# Designing a nanobody against a DUF503 domain-containing protein

The target is a DUF503 domain-containing protein from an Acidobacteriota bacterium.

Target sequence: MRSRVVTFSFRTDVSGERQDQILNEIAGWKQIEGASHLNRDAKLGLLQRLCYAYVSHDADTDDVVRRLNEFPEIETASEPPRRHL

Starting nanobody, numbered sequentially along the chain: QVQLQESGGGLVQPGGSLRLSCTASESSFTPVNMGWYRQISGKERELVARILSDGSFTDYSDSVKGRFTITRDNTKNTVYLQMNSLKRGDTAVYYCNALAFLGIIELDIWGQGTQVTVSS

Predicted complex (target, then binder):
């Protein structure tokens, strides 16, 4: 099992419409199996702007994080902290 | 506390079918994907099938493509694995797995496993 999740957040001044455009673009990347908002209905603004991308097992997660951070609309991208249950 | 409850395993003849189900016990988490892995005796645990929570992507190991189908029912936080045309080589313990978020923390959640035995 090798697909990894990366998370990223949009800046507060990015419209929902623009966020969707960028998500659609990212979902088309060869290295990405899917991308979406984590929870659009979240009460906390930080969580409302939080997104995930599934990185294919053949791809370099560090490269995906770097590409995501190149978007001026994206405040931060990183691998999430992870907890096993 | 989040738990995954698997059911549907058992003994079946070659060529037969089984349907596994897995339900997450807690709805406060935001699931990203759910899926099934299996451990064939003497081997490492391997992916069988997984599905993103929004249904936009499914992934199958080559050994099960065309025979197994994963589906989900988000109203029940449940994923199903329909296993058709079962072979002796499908004998394994099948584990449900979910990746979910609690806030910004990614949770990697595993079930206890259910035995599937394909034997004449």

All structures and outcomes here come from computer predictions, not measurements, and real binding may differ.

## The CDR1 and CDR3 loops

Trial 1. The starting nanobody is the first incumbent, or best design so far. It has no reliable placement on the target, so its Leu99 in CDR3 has no known partners. What does p.Leu99His do?

Prediction: Affinity falls. The placement remains uncertain, so contacts cannot explain why.

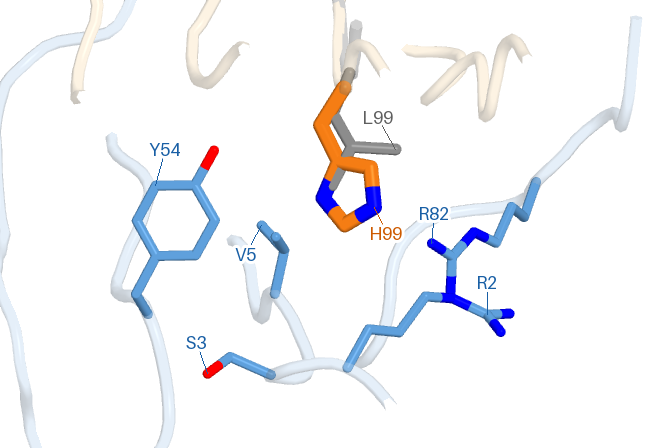
p.Leu99His with target Ser3, Val5, Tyr54 and Arg82, showing the old side chain in gray, the new in orange and the target in blue. In every panel, a dashed line is a polar contact in that particular model; the text follows the consensus of the predictions, so the two can differ.

Trial 2. The nanobody's Val32, in CDR1, also lacks defined contacts. How does p.Val32Lys fare?

Prediction: It is expected to reduce affinity. No dependable complex emerges to show what the positive charge meets.

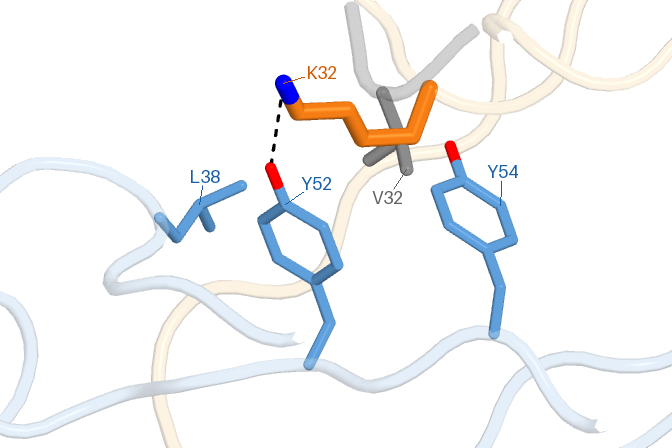
p.Val32Lys with target Leu38, Tyr52 and Tyr54.

Trial 3. Nearby in CDR1, Thr30 has no established partner either. What follows from p.Thr30Tyr?

Prediction: Predicted affinity falls. With the binding position unresolved, the cause is unclear.

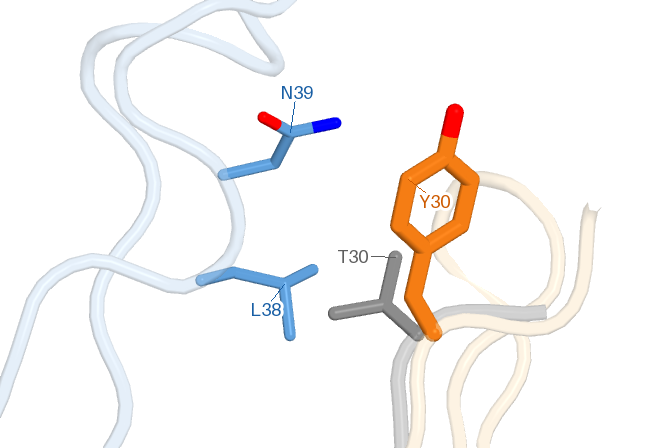
p.Thr30Tyr with target Leu38 and Asn39.

Trial 4. The contacts of the nanobody's Leu107, in CDR3, are likewise unknown. What does p.Leu107Tyr do?

Prediction: Predicted affinity rises, and this design becomes the incumbent. The nanobody now has a credible placement, with Tyr107 against target Arg83 and Leu85. A flat aromatic ring suits both arginine and leucine, and may anchor the loop at the target's C-terminal end.

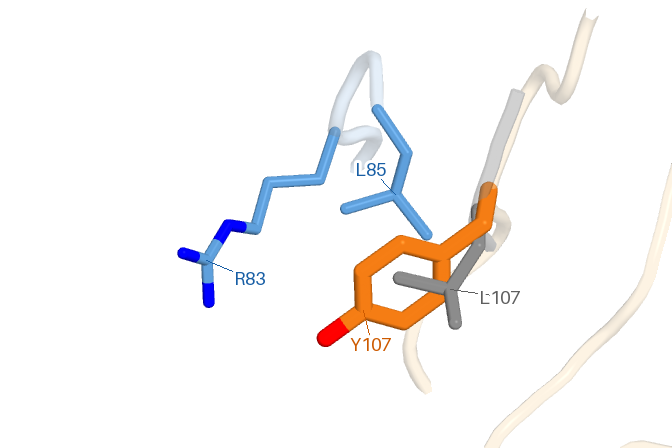
p.Leu107Tyr with target Arg83 and Leu85.

Trial 5. In the incumbent, Val32 rests against target Tyr52. What happens with p.Val32Glu?

Prediction: Expected affinity drops sharply, and the placement becomes uncertain again. Lysine also fared worse here, suggesting that the aromatic neighbor suits a compact nonpolar group better than either charge.

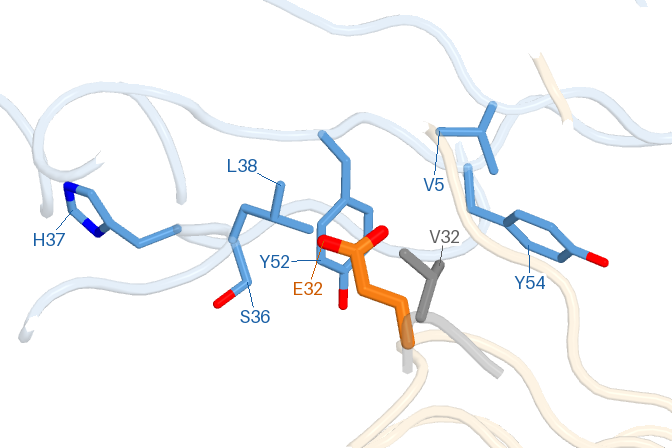
p.Val32Glu laid onto the incumbent's pose, with target Leu38, Tyr52 and Tyr54.

Trial 6. Ile105 in CDR3 lies against target Pro81 and Arg83. What is the effect of p.Ile105Pro?

Prediction: This is expected to reduce affinity greatly, and no reliable complex remains. Proline restricts the backbone and may distort the stretch of CDR3 that runs alongside the target.

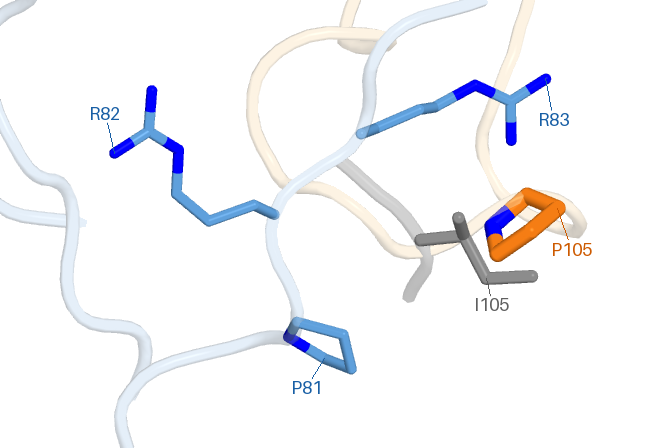
p.Ile105Pro with target Pro81, Arg82 and Arg83.

## CDR2 and the target's strands

Trial 7. Arg50 in CDR2 forms a salt bridge with target Glu33, and both touches and hydrogen-bonds to target Tyr54. How does p.Arg50Tyr compare?

Prediction: Predicted affinity falls steeply, and the nanobody loses its defined position. Tyrosine probably cannot reproduce the reach and bonding of arginine's charged tip.

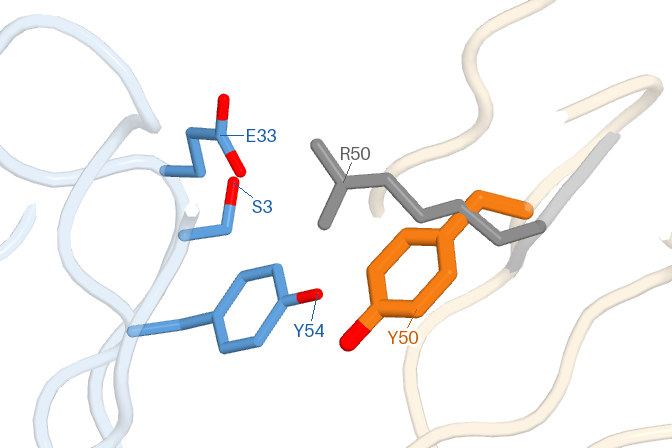
p.Arg50Tyr laid onto the incumbent's pose, with target Glu33 and Tyr54.

Trial 8. Asp54 in CDR2 makes no consistent contact with the target. What comes of p.Asp54Thr?

Prediction: The substitution is expected to enhance affinity and joins Tyr107 in the incumbent. Thr54 hydrogen-bonds to target Tyr52, and the nanobody's Glu106 gains a hydrogen bond to target Ser3. A neutral hydroxyl may fit this edge more comfortably than a carboxylate, which is costly to strip of water.

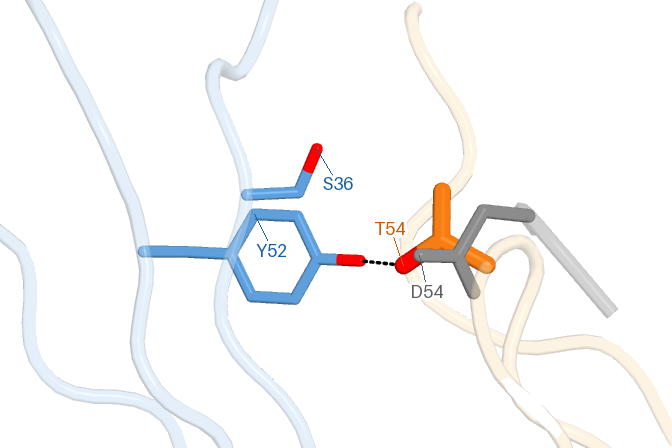
p.Asp54Thr with target Ser36 and Tyr52.

Trial 9. In this incumbent, the nanobody's Arg50 retains its hydrogen bond to target Tyr54. What about p.Arg50Pro?

Prediction: Predicted affinity plunges, and the placement is no longer trustworthy. Proline may strain the backbone, but the similar result with tyrosine suggests that losing arginine itself matters.

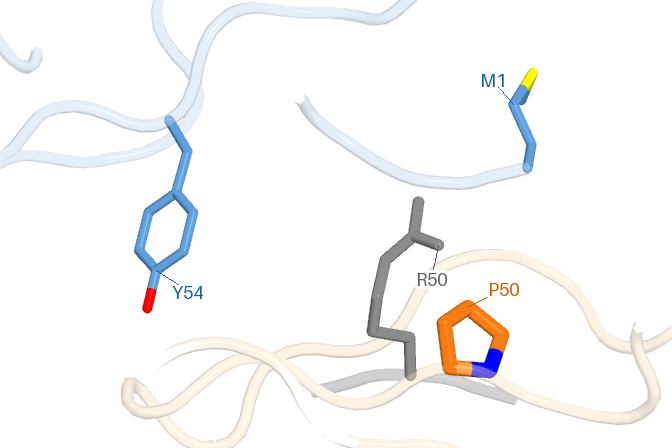
p.Arg50Pro with target Met1 and Tyr54.

## The tip and flank of CDR3

Trial 10. Gly103 in CDR3 only grazes target Leu47 and Leu50. What does p.Gly103Tyr bring?

Prediction: Expected affinity falls, even though Tyr103 settles against target Leu47. The loop may need glycine's flexibility or small size more than an added contact.

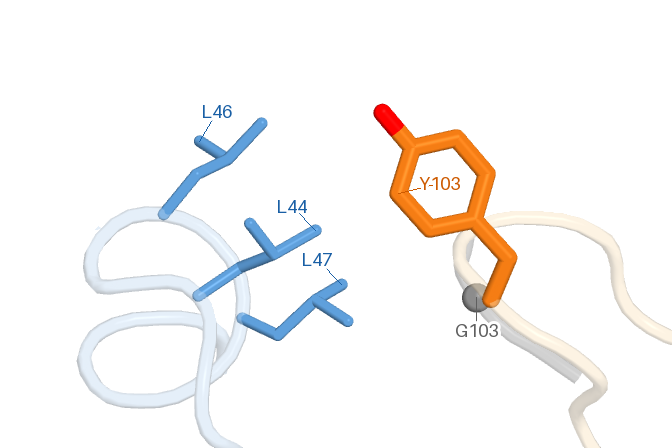
p.Gly103Tyr with target Leu44, Leu46 and Leu47.

Trial 11. The nanobody's Glu106 forms a salt bridge with target Arg82, hydrogen-bonds to Ser3 and lies against Pro80 and Arg82. Its backbone pairs with those of target Pro81 and Arg83. What does p.Glu106Lys do?

Prediction: A large fall in affinity is predicted, with no dependable placement left. Reversing the charge probably replaces attraction to target Arg82 with repulsion.

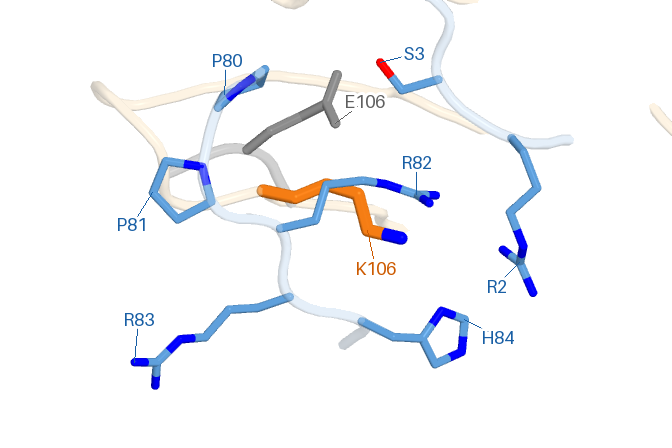
p.Glu106Lys laid onto the incumbent's pose, with target Ser3, Pro80, Pro81, Arg82 and Arg83.

## Around the target's Tyr52 and Tyr54

Trial 12. Asn33 in CDR1 hydrogen-bonds to target Tyr54. How does p.Asn33Met fare?

Prediction: Predicted affinity rises greatly, and Met33 is carried forward with Tyr107 and Thr54. It trades the hydrogen bond for close contact with target Tyr54. In CDR2, Leu52 now meets target Gly34 and Tyr52, while Ser56 hydrogen-bonds to the backbone of target Glu33. Flexible, nonpolar methionine may mold to the ring and help CDR2 sit more closely.

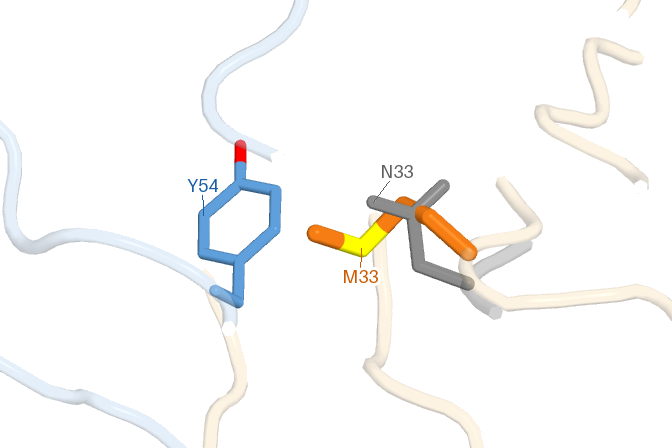
p.Asn33Met with target Tyr54.

Trial 13. The nanobody's Thr54 now only brushes target Gly34, Ala35, Ser36 and Tyr52. What happens when p.Thr54Asp restores the original residue?

Prediction: This is expected to reduce affinity. Asp54 lightly touches target Ala35 and Tyr52. The nanobody's Phe29 and Asp108 gain contacts with target Leu85, while its Glu106 loses touch with target Val5. Threonine is favored in both backgrounds, so avoiding a charge here may matter more than its earlier hydrogen bond.

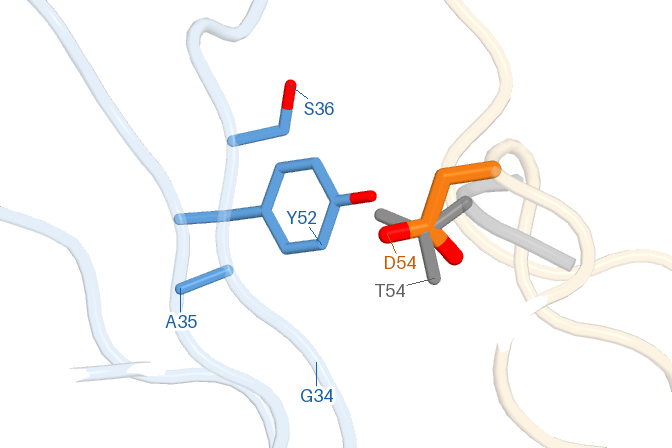
p.Thr54Asp with target Gly34, Ala35, Ser36 and Tyr52.

## CDR3 along the target's C-terminal stretch

Trial 14. The incumbent's Glu106 keeps the contacts described in trial 11 and also touches target Val5. What follows from p.Glu106Pro?

Prediction: Expected affinity falls sharply. Pro106 keeps only the contact with target Pro80 and the backbone bond to Arg83; proline has no amide hydrogen to offer Pro81. The nanobody's Phe101 loses target Pro80, its Ile104 and Ile105 lose Pro81, and its Arg50 approaches the like-charged target Arg4. New contacts with target Leu50 and Leu85 apparently cannot offset the damage to both side-chain and backbone bonding.

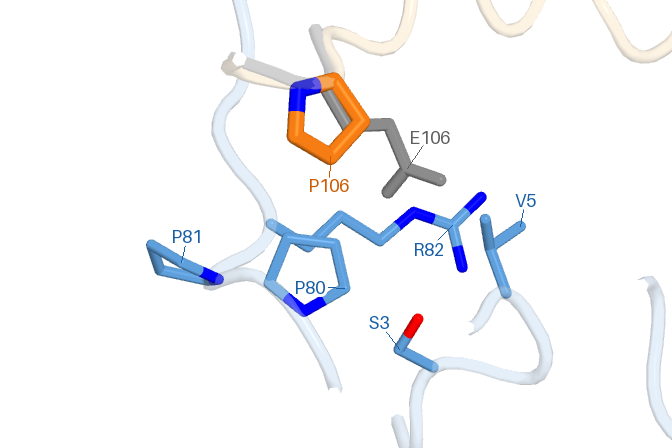
p.Glu106Pro with target Ser3, Val5, Pro80, Pro81 and Arg82.

Trial 15. Starting from the same Glu106, bonded through both side chain and backbone, what does p.Glu106Ala do?

Prediction: Predicted affinity falls, though less than with lysine or proline. Ala106 preserves both backbone bonds but loses the side-chain contacts, including the salt bridge. The nanobody's Ile104 loses target Pro81, while contacts appear elsewhere with target Val5 and Leu85. Together, the three variants suggest that both the acidic group and the backbone pairing contribute.

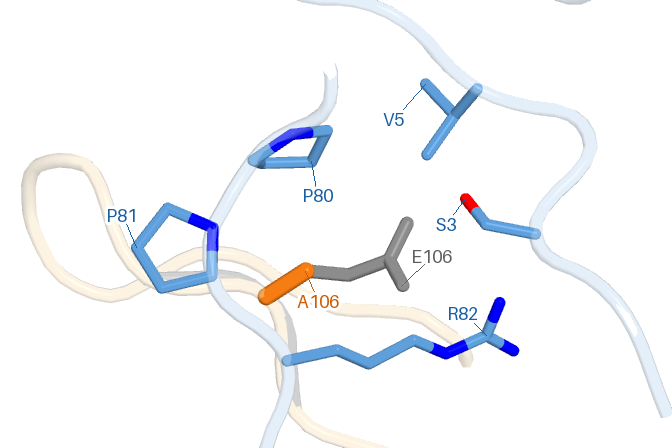
p.Glu106Ala with target Ser3, Val5, Pro80, Pro81 and Arg82.

Trial 16. The nanobody's Ile105 still rests on target Pro81 and Arg83. How does p.Ile105Val compare?

Prediction: Expected affinity is essentially unchanged, and the incumbent keeps Ile105. Val105 touches the same residues, and the nanobody's Asp108 gains a backbone bond to target Leu85. Unlike proline, valine retains isoleucine's branching and taste for an extended backbone, which may be all this position needs.

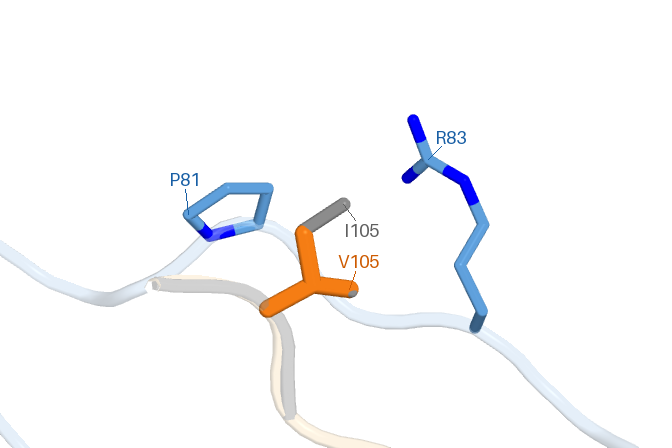
p.Ile105Val with target Pro81 and Arg83.

## The edge of CDR2

Trial 17. The nanobody's Ser56 hydrogen-bonds to the backbone of target Glu33. What is the effect of p.Ser56Tyr?

Prediction: It is expected to reduce affinity. Tyr56 finds no lasting contact, probably because its hydroxyl sits too far out to replace serine's.

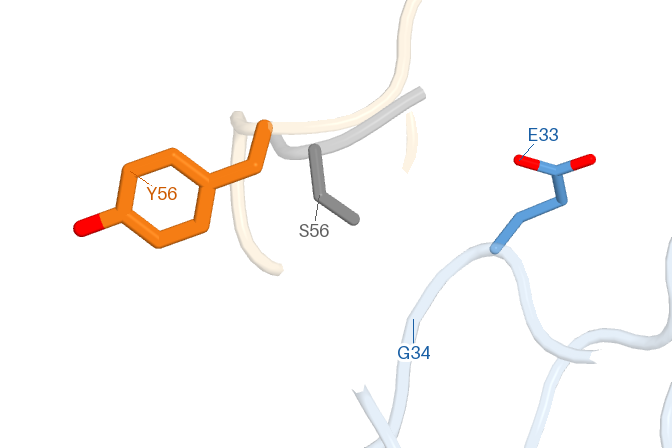
p.Ser56Tyr with target Glu33 and Gly34.

## What this target wants from a binder

The best design comes from trial 12 and carries p.Asn33Met, p.Asp54Thr and p.Leu107Tyr. Its interface is confidently modelled, and its predicted affinity is far above that of the start.

Best nanobody: QVQLQESGGGLVQPGGSLRLSCTASESSFTPVMMGWYRQISGKERELVARILSTGSFTDYSDSVKGRFTITRDNTKNTVYLQMNSLKRGDTAVYYCNALAFLGIIEYDIWGQGTQVTVSS

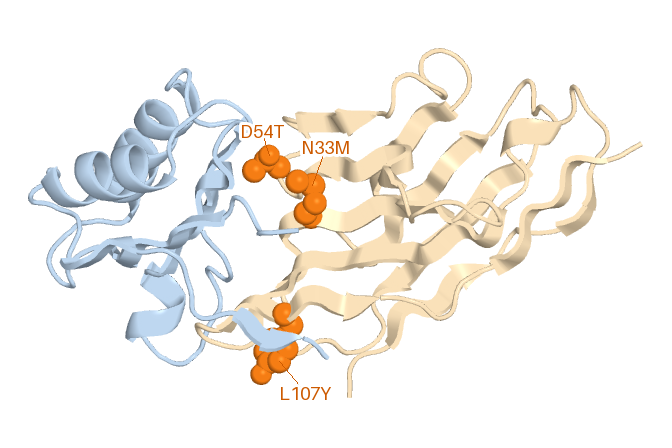
The whole final complex, with the target in pale blue, the nanobody in pale orange and the side chains that differ from the start as orange spheres.

The predictions favor a CDR3 that pairs its backbone with the target's stretch from Pro81 to Arg83. On the nanobody, this calls for a branched nonpolar residue at 105, glutamate at 106 facing target Arg82 and Ser3, and tyrosine at 107 against target Arg83 and Leu85. The nanobody's Phe101, untested here, covers target Val5, Thr7, Leu38 and Pro80.

Around the target's Tyr52 and Tyr54, the predictions favor nonpolar contact from nanobody Val32 and Met33, supported by the untested Leu52 and Phe57. They also favor arginine at nanobody position 50 to bond with target Tyr54, neutral threonine at 54, and a short serine at 56 to reach the target's backbone.

On the nanobody, they argue against charges at 32, aspartate at 54, proline at 105, tyrosine at 56 or 103, and giving up Arg50 or Glu106.